# Reshaping a minibinder against a universal stress protein

Our target was a universal stress protein from Candidatus Nitrosotenuis sp.: MNVKKILVPLDGSNCSKRALNLAISLAKNKDITISGINVLKIPMVYTNKIKKQAKIFSEIIIDDASETAKRNEIPFKTRIISNGYAGKEIVQYAEKNKFDLIIMGSRGPHPIAEMFLGSIANYVVTKSKIPVMIVK

We began with this 91-residue minibinder: MLIDKLPEADQLSVVFLGKMLLDGLSADAGKHLYKKMMKRELGVSDEEAEKIFDKVLVDPKVVNAAQKFLKSETEEDFDKFVEAFVKKKNQ

The site ran along a target helix, where Ile50, Ala54, Phe57 and Ile60 offered a nonpolar surface beside the acidic Glu59, Asp63 and Asp64. It extended onto a target loop carrying Pro43, Val45 and Tyr46. The structures and binding changes you will hear about were all predicted, never measured. Each step edited the running best binder, initially the starting design.

## The acidic patch and the middle of the target helix

Our first edit, K36R, was classified as neutral for predicted affinity. Lys36, on the binder's second helix, had rested against target Ile60 and formed a salt bridge with Asp64. Arginine kept the charge pair and gave up the packing, at no evident cost. Lysine stayed.

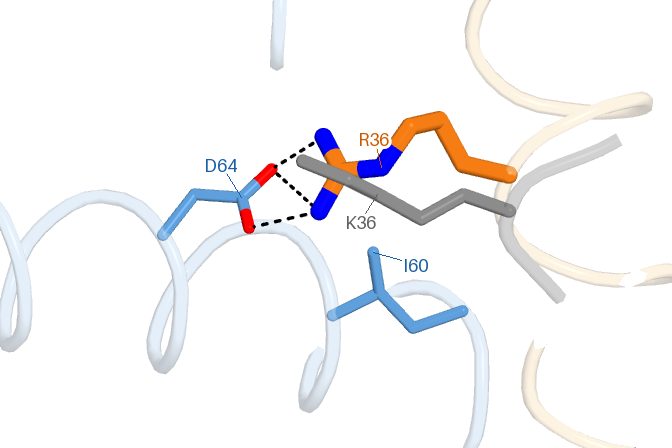
K36R is shown with the old side chain in gray, the new one in orange, and target Ile60 and Asp64 in blue. Throughout, dashed lines are the polar contacts of just the one model drawn; the description keeps to bonds found in a majority of the models.

The K36Q edit was also predicted to be neutral for binding. Glutamine still touched target Ile60 and met Asp64 through a hydrogen bond, while binder Leu33 picked up target Ile61. A positive charge seemed dispensable here in this design, but the running best stood.

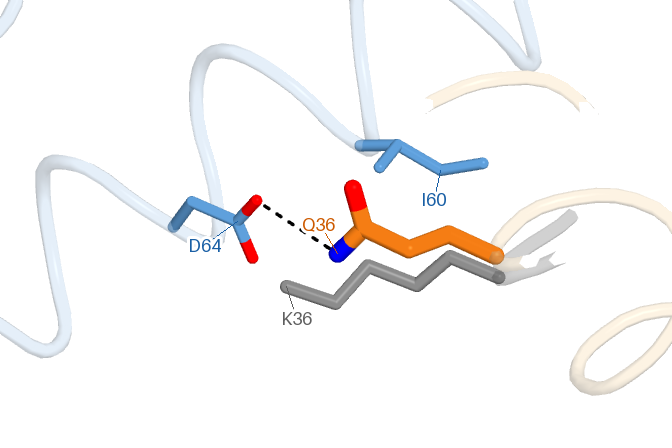
K36Q is shown beside target Ile60 and Asp64.

With the running best as the baseline, V15F sharply lowered predicted affinity. Val15, on the binder's first helix, had nestled against target Gln53 and Ala54. Phenylalanine could not be placed reliably, so we can only suspect that its ring was too large for the space. Valine remained.

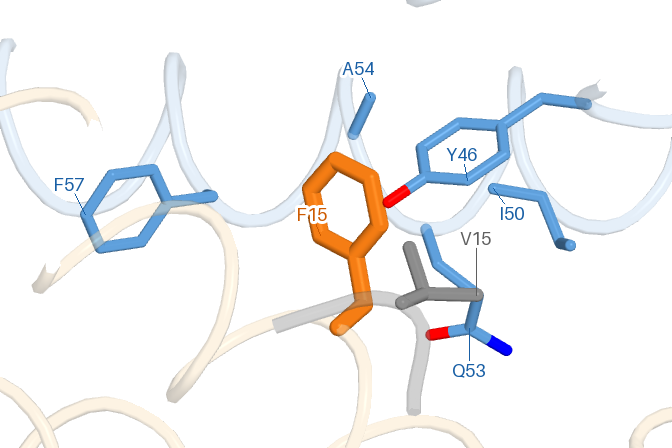
V15F is shown among target Tyr46, Ile50, Gln53, Ala54 and Phe57.

## The loops at the rim

For G24M with E75K, the prediction was weaker binding, and neither was kept. Binder Gly24, in a loop, had just grazed target Pro109 and His110; methionine there made a backbone hydrogen bond to target Arg107. On the binder's fifth helix, lysine lost most of Glu75's contact with target Val45. Either edit could have caused the decline.

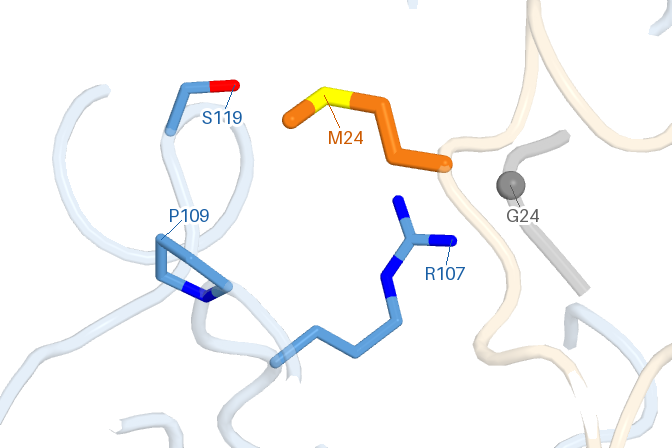
G24M is shown near target Arg107, Pro109 and Ser119.

The variant carrying S26D and A29S was predicted to gain affinity, and became the running best. In the binder's loop, position 26 traded a glancing contact with target Pro109 for one with Ser13. On its second helix, Ala29 had lacked a steady partner, whereas serine hydrogen-bonded to the backbone of target Asn14. Binder Leu25 and Leu33 also gained packing, against target Ser13 and Ile61 respectively. The small hydroxyl plausibly anchored this rim, though the edits were not tested apart.

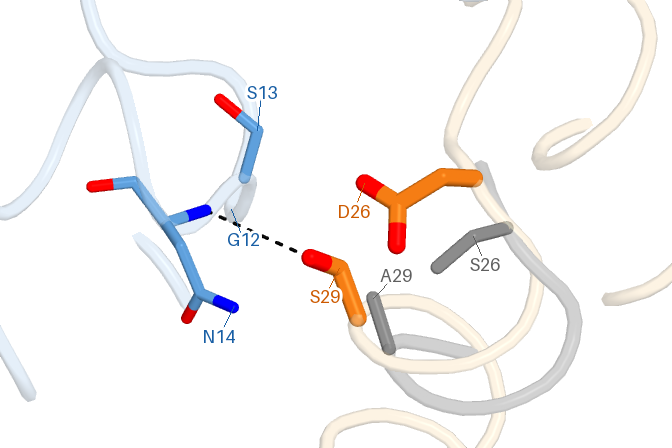
A29S and S26D are shown with target Gly12, Ser13 and Asn14.

## Along the target helix

V15I came out as affinity-neutral in the prediction, so valine stayed. Isoleucine retained target Gln53 and Ala54 and reached Ile50, but binder Ile3 lost its own contact with that residue. The extra carbon may simply have exchanged one nonpolar contact for another.

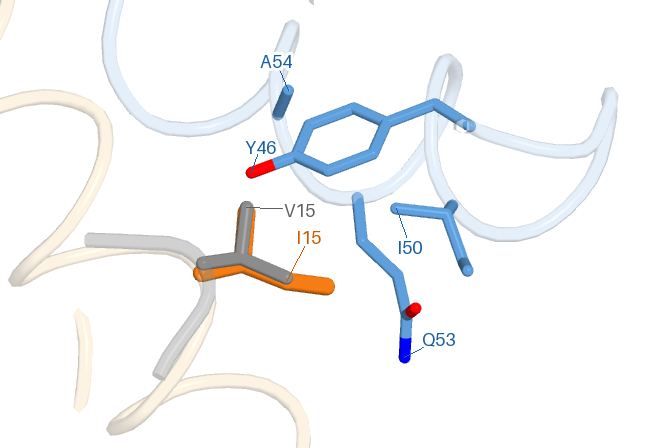
V15I is shown among target Tyr46, Ile50, Gln53 and Ala54.

Together, D23L and E41Y were predicted to hurt binding badly, and were dropped. On the binder's first helix, leucine replaced an unengaged aspartate and lay against target Asp11 and Phe57. On the second, tyrosine kept Glu41's contact with target Ile56, added Ile60 and hydrogen-bonded to Glu59. However, binder Gln11 lost its bond to target Lys49, and binder Leu33 and Arg40 lost packing. The local gains apparently came at the expense of the wider fit.

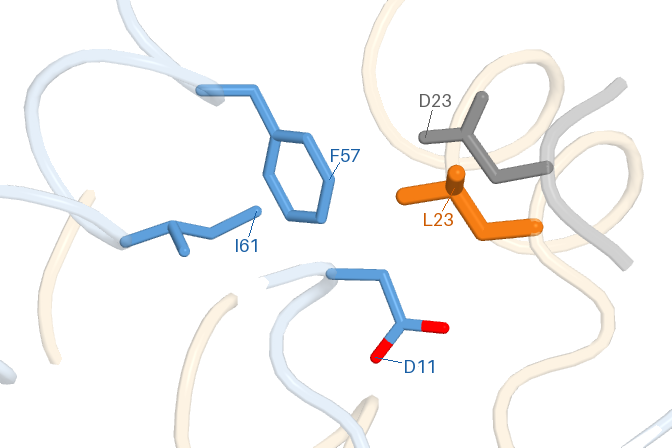
D23L is shown beside target Asp11, Phe57 and Ile61.

Against the running best, V15K greatly lowered computed affinity and was discarded. Lysine touched target Ile50 and Gln53 but left Ala54, and binder Gln11 lost its hydrogen bonds to target Lys49 and Gln53. Polar contacts gained elsewhere did not compensate. A long, charged side chain probably suited this snug spot poorly.

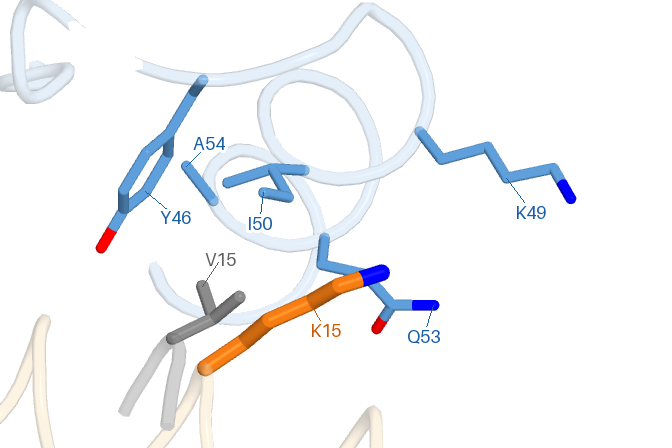
V15K is shown among target Tyr46, Lys49, Ile50, Gln53 and Ala54.

## The target loops around Tyr46 and Asp11

For F69S, predicted binding weakened relative to the running best. Phe69, on the binder's fourth helix, had covered target Pro43, Val45 and Tyr46; serine held none of them steadily. Binder Lys19 also slipped off target Leu40. This nonpolar loop seemed to need a broad partner, and phenylalanine stayed.

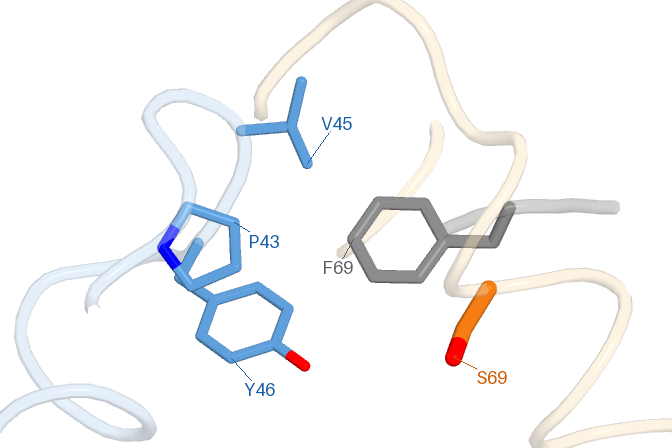
F69S is shown facing target Pro43, Val45 and Tyr46.

The D26R variant was expected to keep about the affinity of the running best. Binder Asp26 had only brushed target Ser13, while arginine leaned on target Pro109. That a charge reversal mattered so little suggested this loop position did not depend on being acidic. Aspartate was retained.

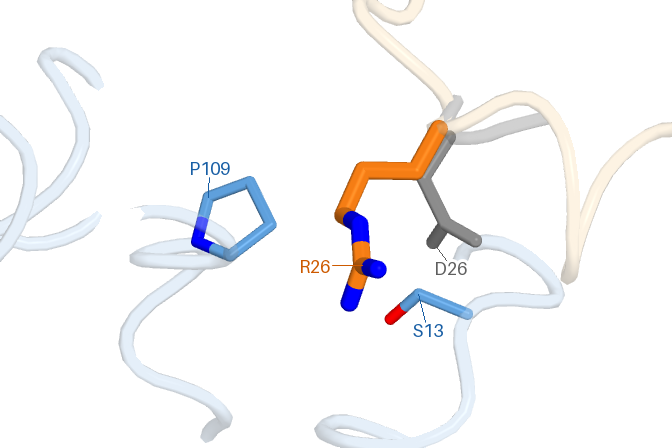
D26R is shown with target Ser13 and Pro109.

D23N was classified as affinity-enhancing in the prediction, and was carried forward. Where binder Asp23 had made no lasting contact, asparagine hydrogen-bonded to the backbone of target Asp11 and settled against Phe57. Its amide can donate a hydrogen bond, and removing a negative charge near Asp11 may also have helped. Binder Asp26 and Ser29 gained bonds to target Asn14, as did binder Lys19 to the backbone of target Lys41.

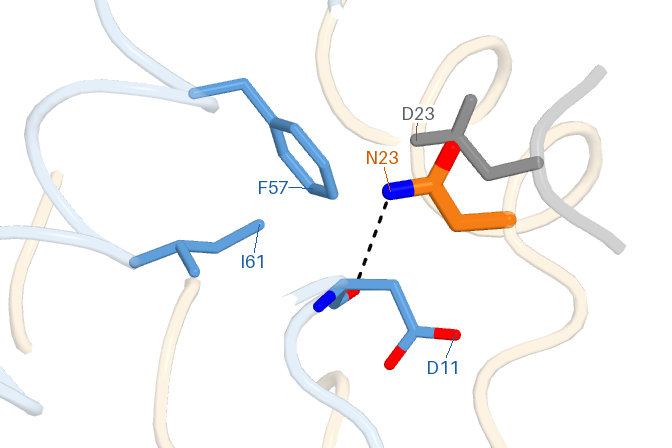
D23N is shown beside target Asp11, Phe57 and Ile61.

## The flanks of the interface

The pair D26P and E41D was predicted to hurt binding, and was set aside. Proline removed the hydrogen bond from binder Asp26 to target Asn14. At binder position 41, the shorter aspartate scarcely reached target Ile56, where glutamate had packed. Both losses were plausible causes, and this step could not separate them.

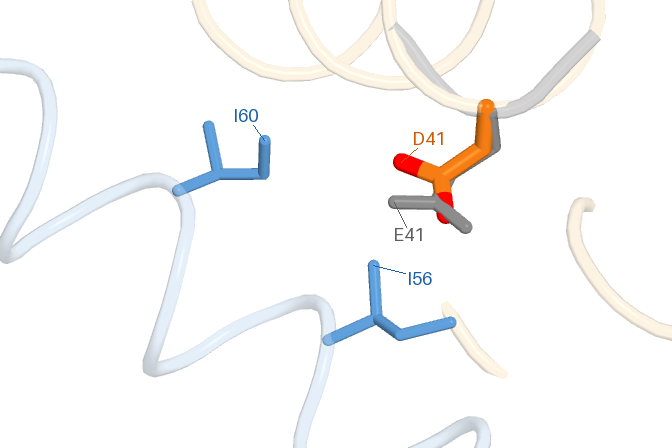
E41D is shown near target Ile56 and Ile60.

Compared with the running best, L12D lowered modelled affinity, so leucine stayed on the binder's first helix. Aspartate preserved the packing against target Gln53 and added a hydrogen bond to it, but binder Gln11 lost its own bond to that residue. Binder Lys19 and Met37 lost packing too. The new bond seemed to displace an existing one.

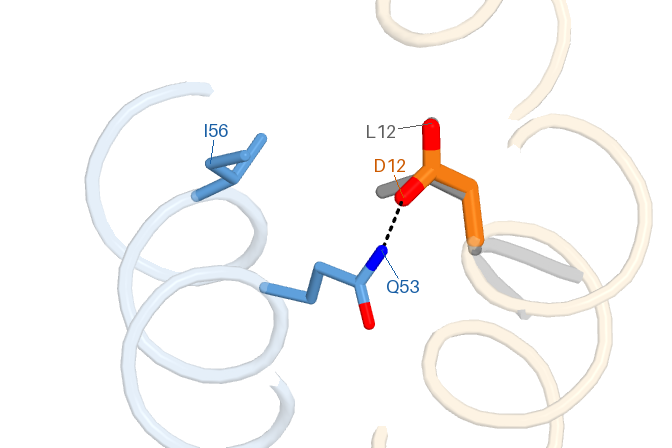
L12D is shown beside target Gln53 and Ile56.

For K36Q with E73K, the call was weaker predicted binding, and both were dropped. By now binder Lys36 formed salt bridges with target Asp64 and Glu67; glutamine engaged only Asp64, without the charge. In a binder loop, Glu73 had skimmed target Lys41 and its neighbours, while lysine found no steady contact, perhaps through repulsion. K36Q had been neutral earlier, but in a different design, so we cannot assign the loss to E73K alone.

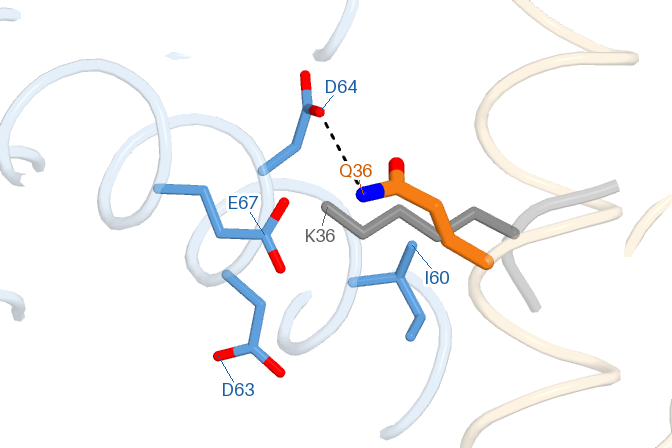
K36Q is shown with target Ile60, Asp63, Asp64 and Glu67.

## The pocket beside Phe57 and its surroundings

The K19H variant was predicted to gain affinity, and became the running best. Lys19, on the binder's first helix, had lain against target Leu40, Ala54 and Phe57 and bonded to the backbone of Lys41. Histidine gave up that bond, kept the packing, and both touched and hydrogen-bonded to target Tyr46. A compact, polar ring seemed well matched to this largely nonpolar pocket. Binder Glu73 also gained a salt bridge with target Lys41, and binder Phe78 reached target Ile50.

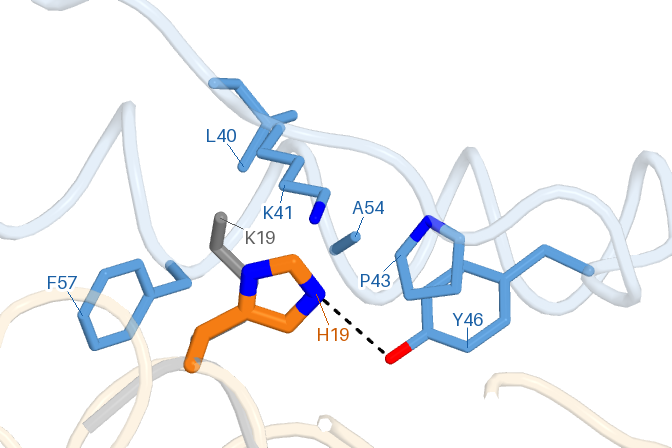
K19H is shown among target Leu40, Lys41, Pro43, Tyr46, Ala54 and Phe57.

S29L was predicted to be strongly affinity-reducing, and serine stayed. Leucine pressed against target Gly12 but could not replace serine's hydrogen bond to Asn14. Farther away, binder His19 lost its hold on target Leu40 and Tyr46, suggesting that bulk at the rim had shifted the binder.

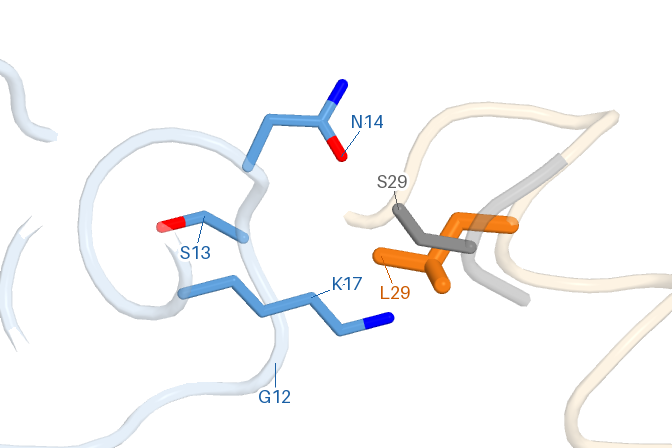
S29L is shown with target Gly12, Ser13, Asn14 and Lys17.

The E75D edit was neutral for computed binding and was not adopted. Binder Glu75 now only grazed target Val45, whereas aspartate packed against it. That peripheral contact apparently added little.

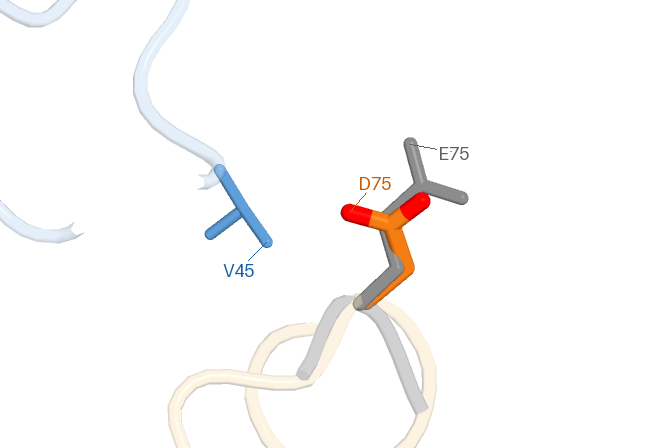
E75D is shown beside target Val45.

I3L with T74A, both in binder loops, kept predicted affinity at the baseline, leaving the running best in place. Leucine met target Ile50 as isoleucine had, and alanine lost threonine's faint contact with target Val45. Binder Met1 gained target Ile50 while binder Phe78 lost target Tyr46, changes that may have balanced out.

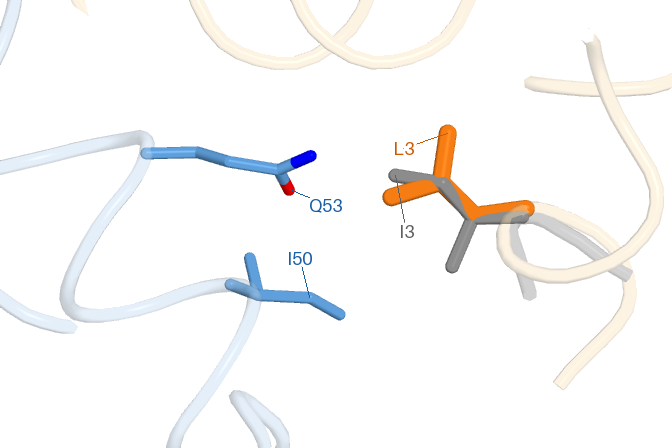
I3L is shown near target Ile50 and Gln53.

For H19F, predicted binding was far weaker than for the running best, and histidine remained. Phenylalanine kept target Leu40 and Phe57 but lost Ala54 and Tyr46, including the hydrogen bond. Binder Asn23 also let go of target Asp11 and Phe57. An aromatic ring alone was evidently insufficient; histidine's smaller size and polarity probably mattered.

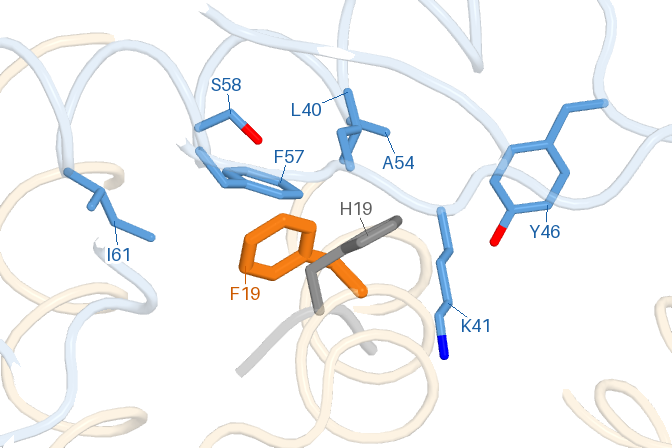
H19F is shown among target residues including Leu40, Tyr46, Ala54 and Phe57.

## The interface as a whole

The overall best design carried K19H, D23N, S26D and A29S, with a confidently modelled interface and far better predicted binding than the start: MLIDKLPEADQLSVVFLGHMLLNGLDADSGKHLYKKMMKRELGVSDEEAEKIFDKVLVDPKVVNAAQKFLKSETEEDFDKFVEAFVKKKNQ

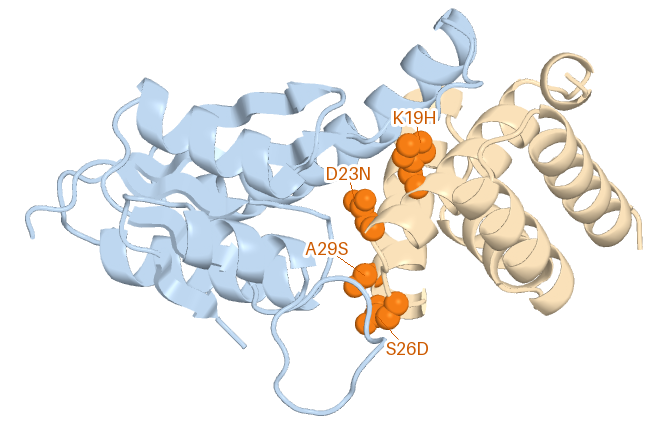
The final complex is shown with the target in pale blue, the binder in pale orange, and the side chains changed by K19H, D23N, S26D and A29S as orange spheres.

So what did this target want? The predictions favored a nonpolar core with well-placed polar groups. Binder Phe16 and Leu25 lay against target Phe57, and binder Leu33 and Met37 against target Ile60. Binder position 15 preferred a compact, branched side chain, valine or isoleucine, by target Ala54, while position 69 did better with a broad ring over the target's Tyr46 loop. Binder Lys36 and Arg40 complemented the acidic patch, although position 36 accepted arginine or glutamine in the starting design.

Around that core, the predictions favored modestly sized hydrogen-bonding side chains: binder His19 for target Tyr46, binder Asn23 for the backbone of target Asp11, and binder Ser29 for target Asn14. They argued against a large ring or a lysine at binder position 15, phenylalanine at 19, nonpolar bulk at 29, an acid at 12 and a small polar residue at 69. Above all, they favored new contacts that left most of the existing interface in place.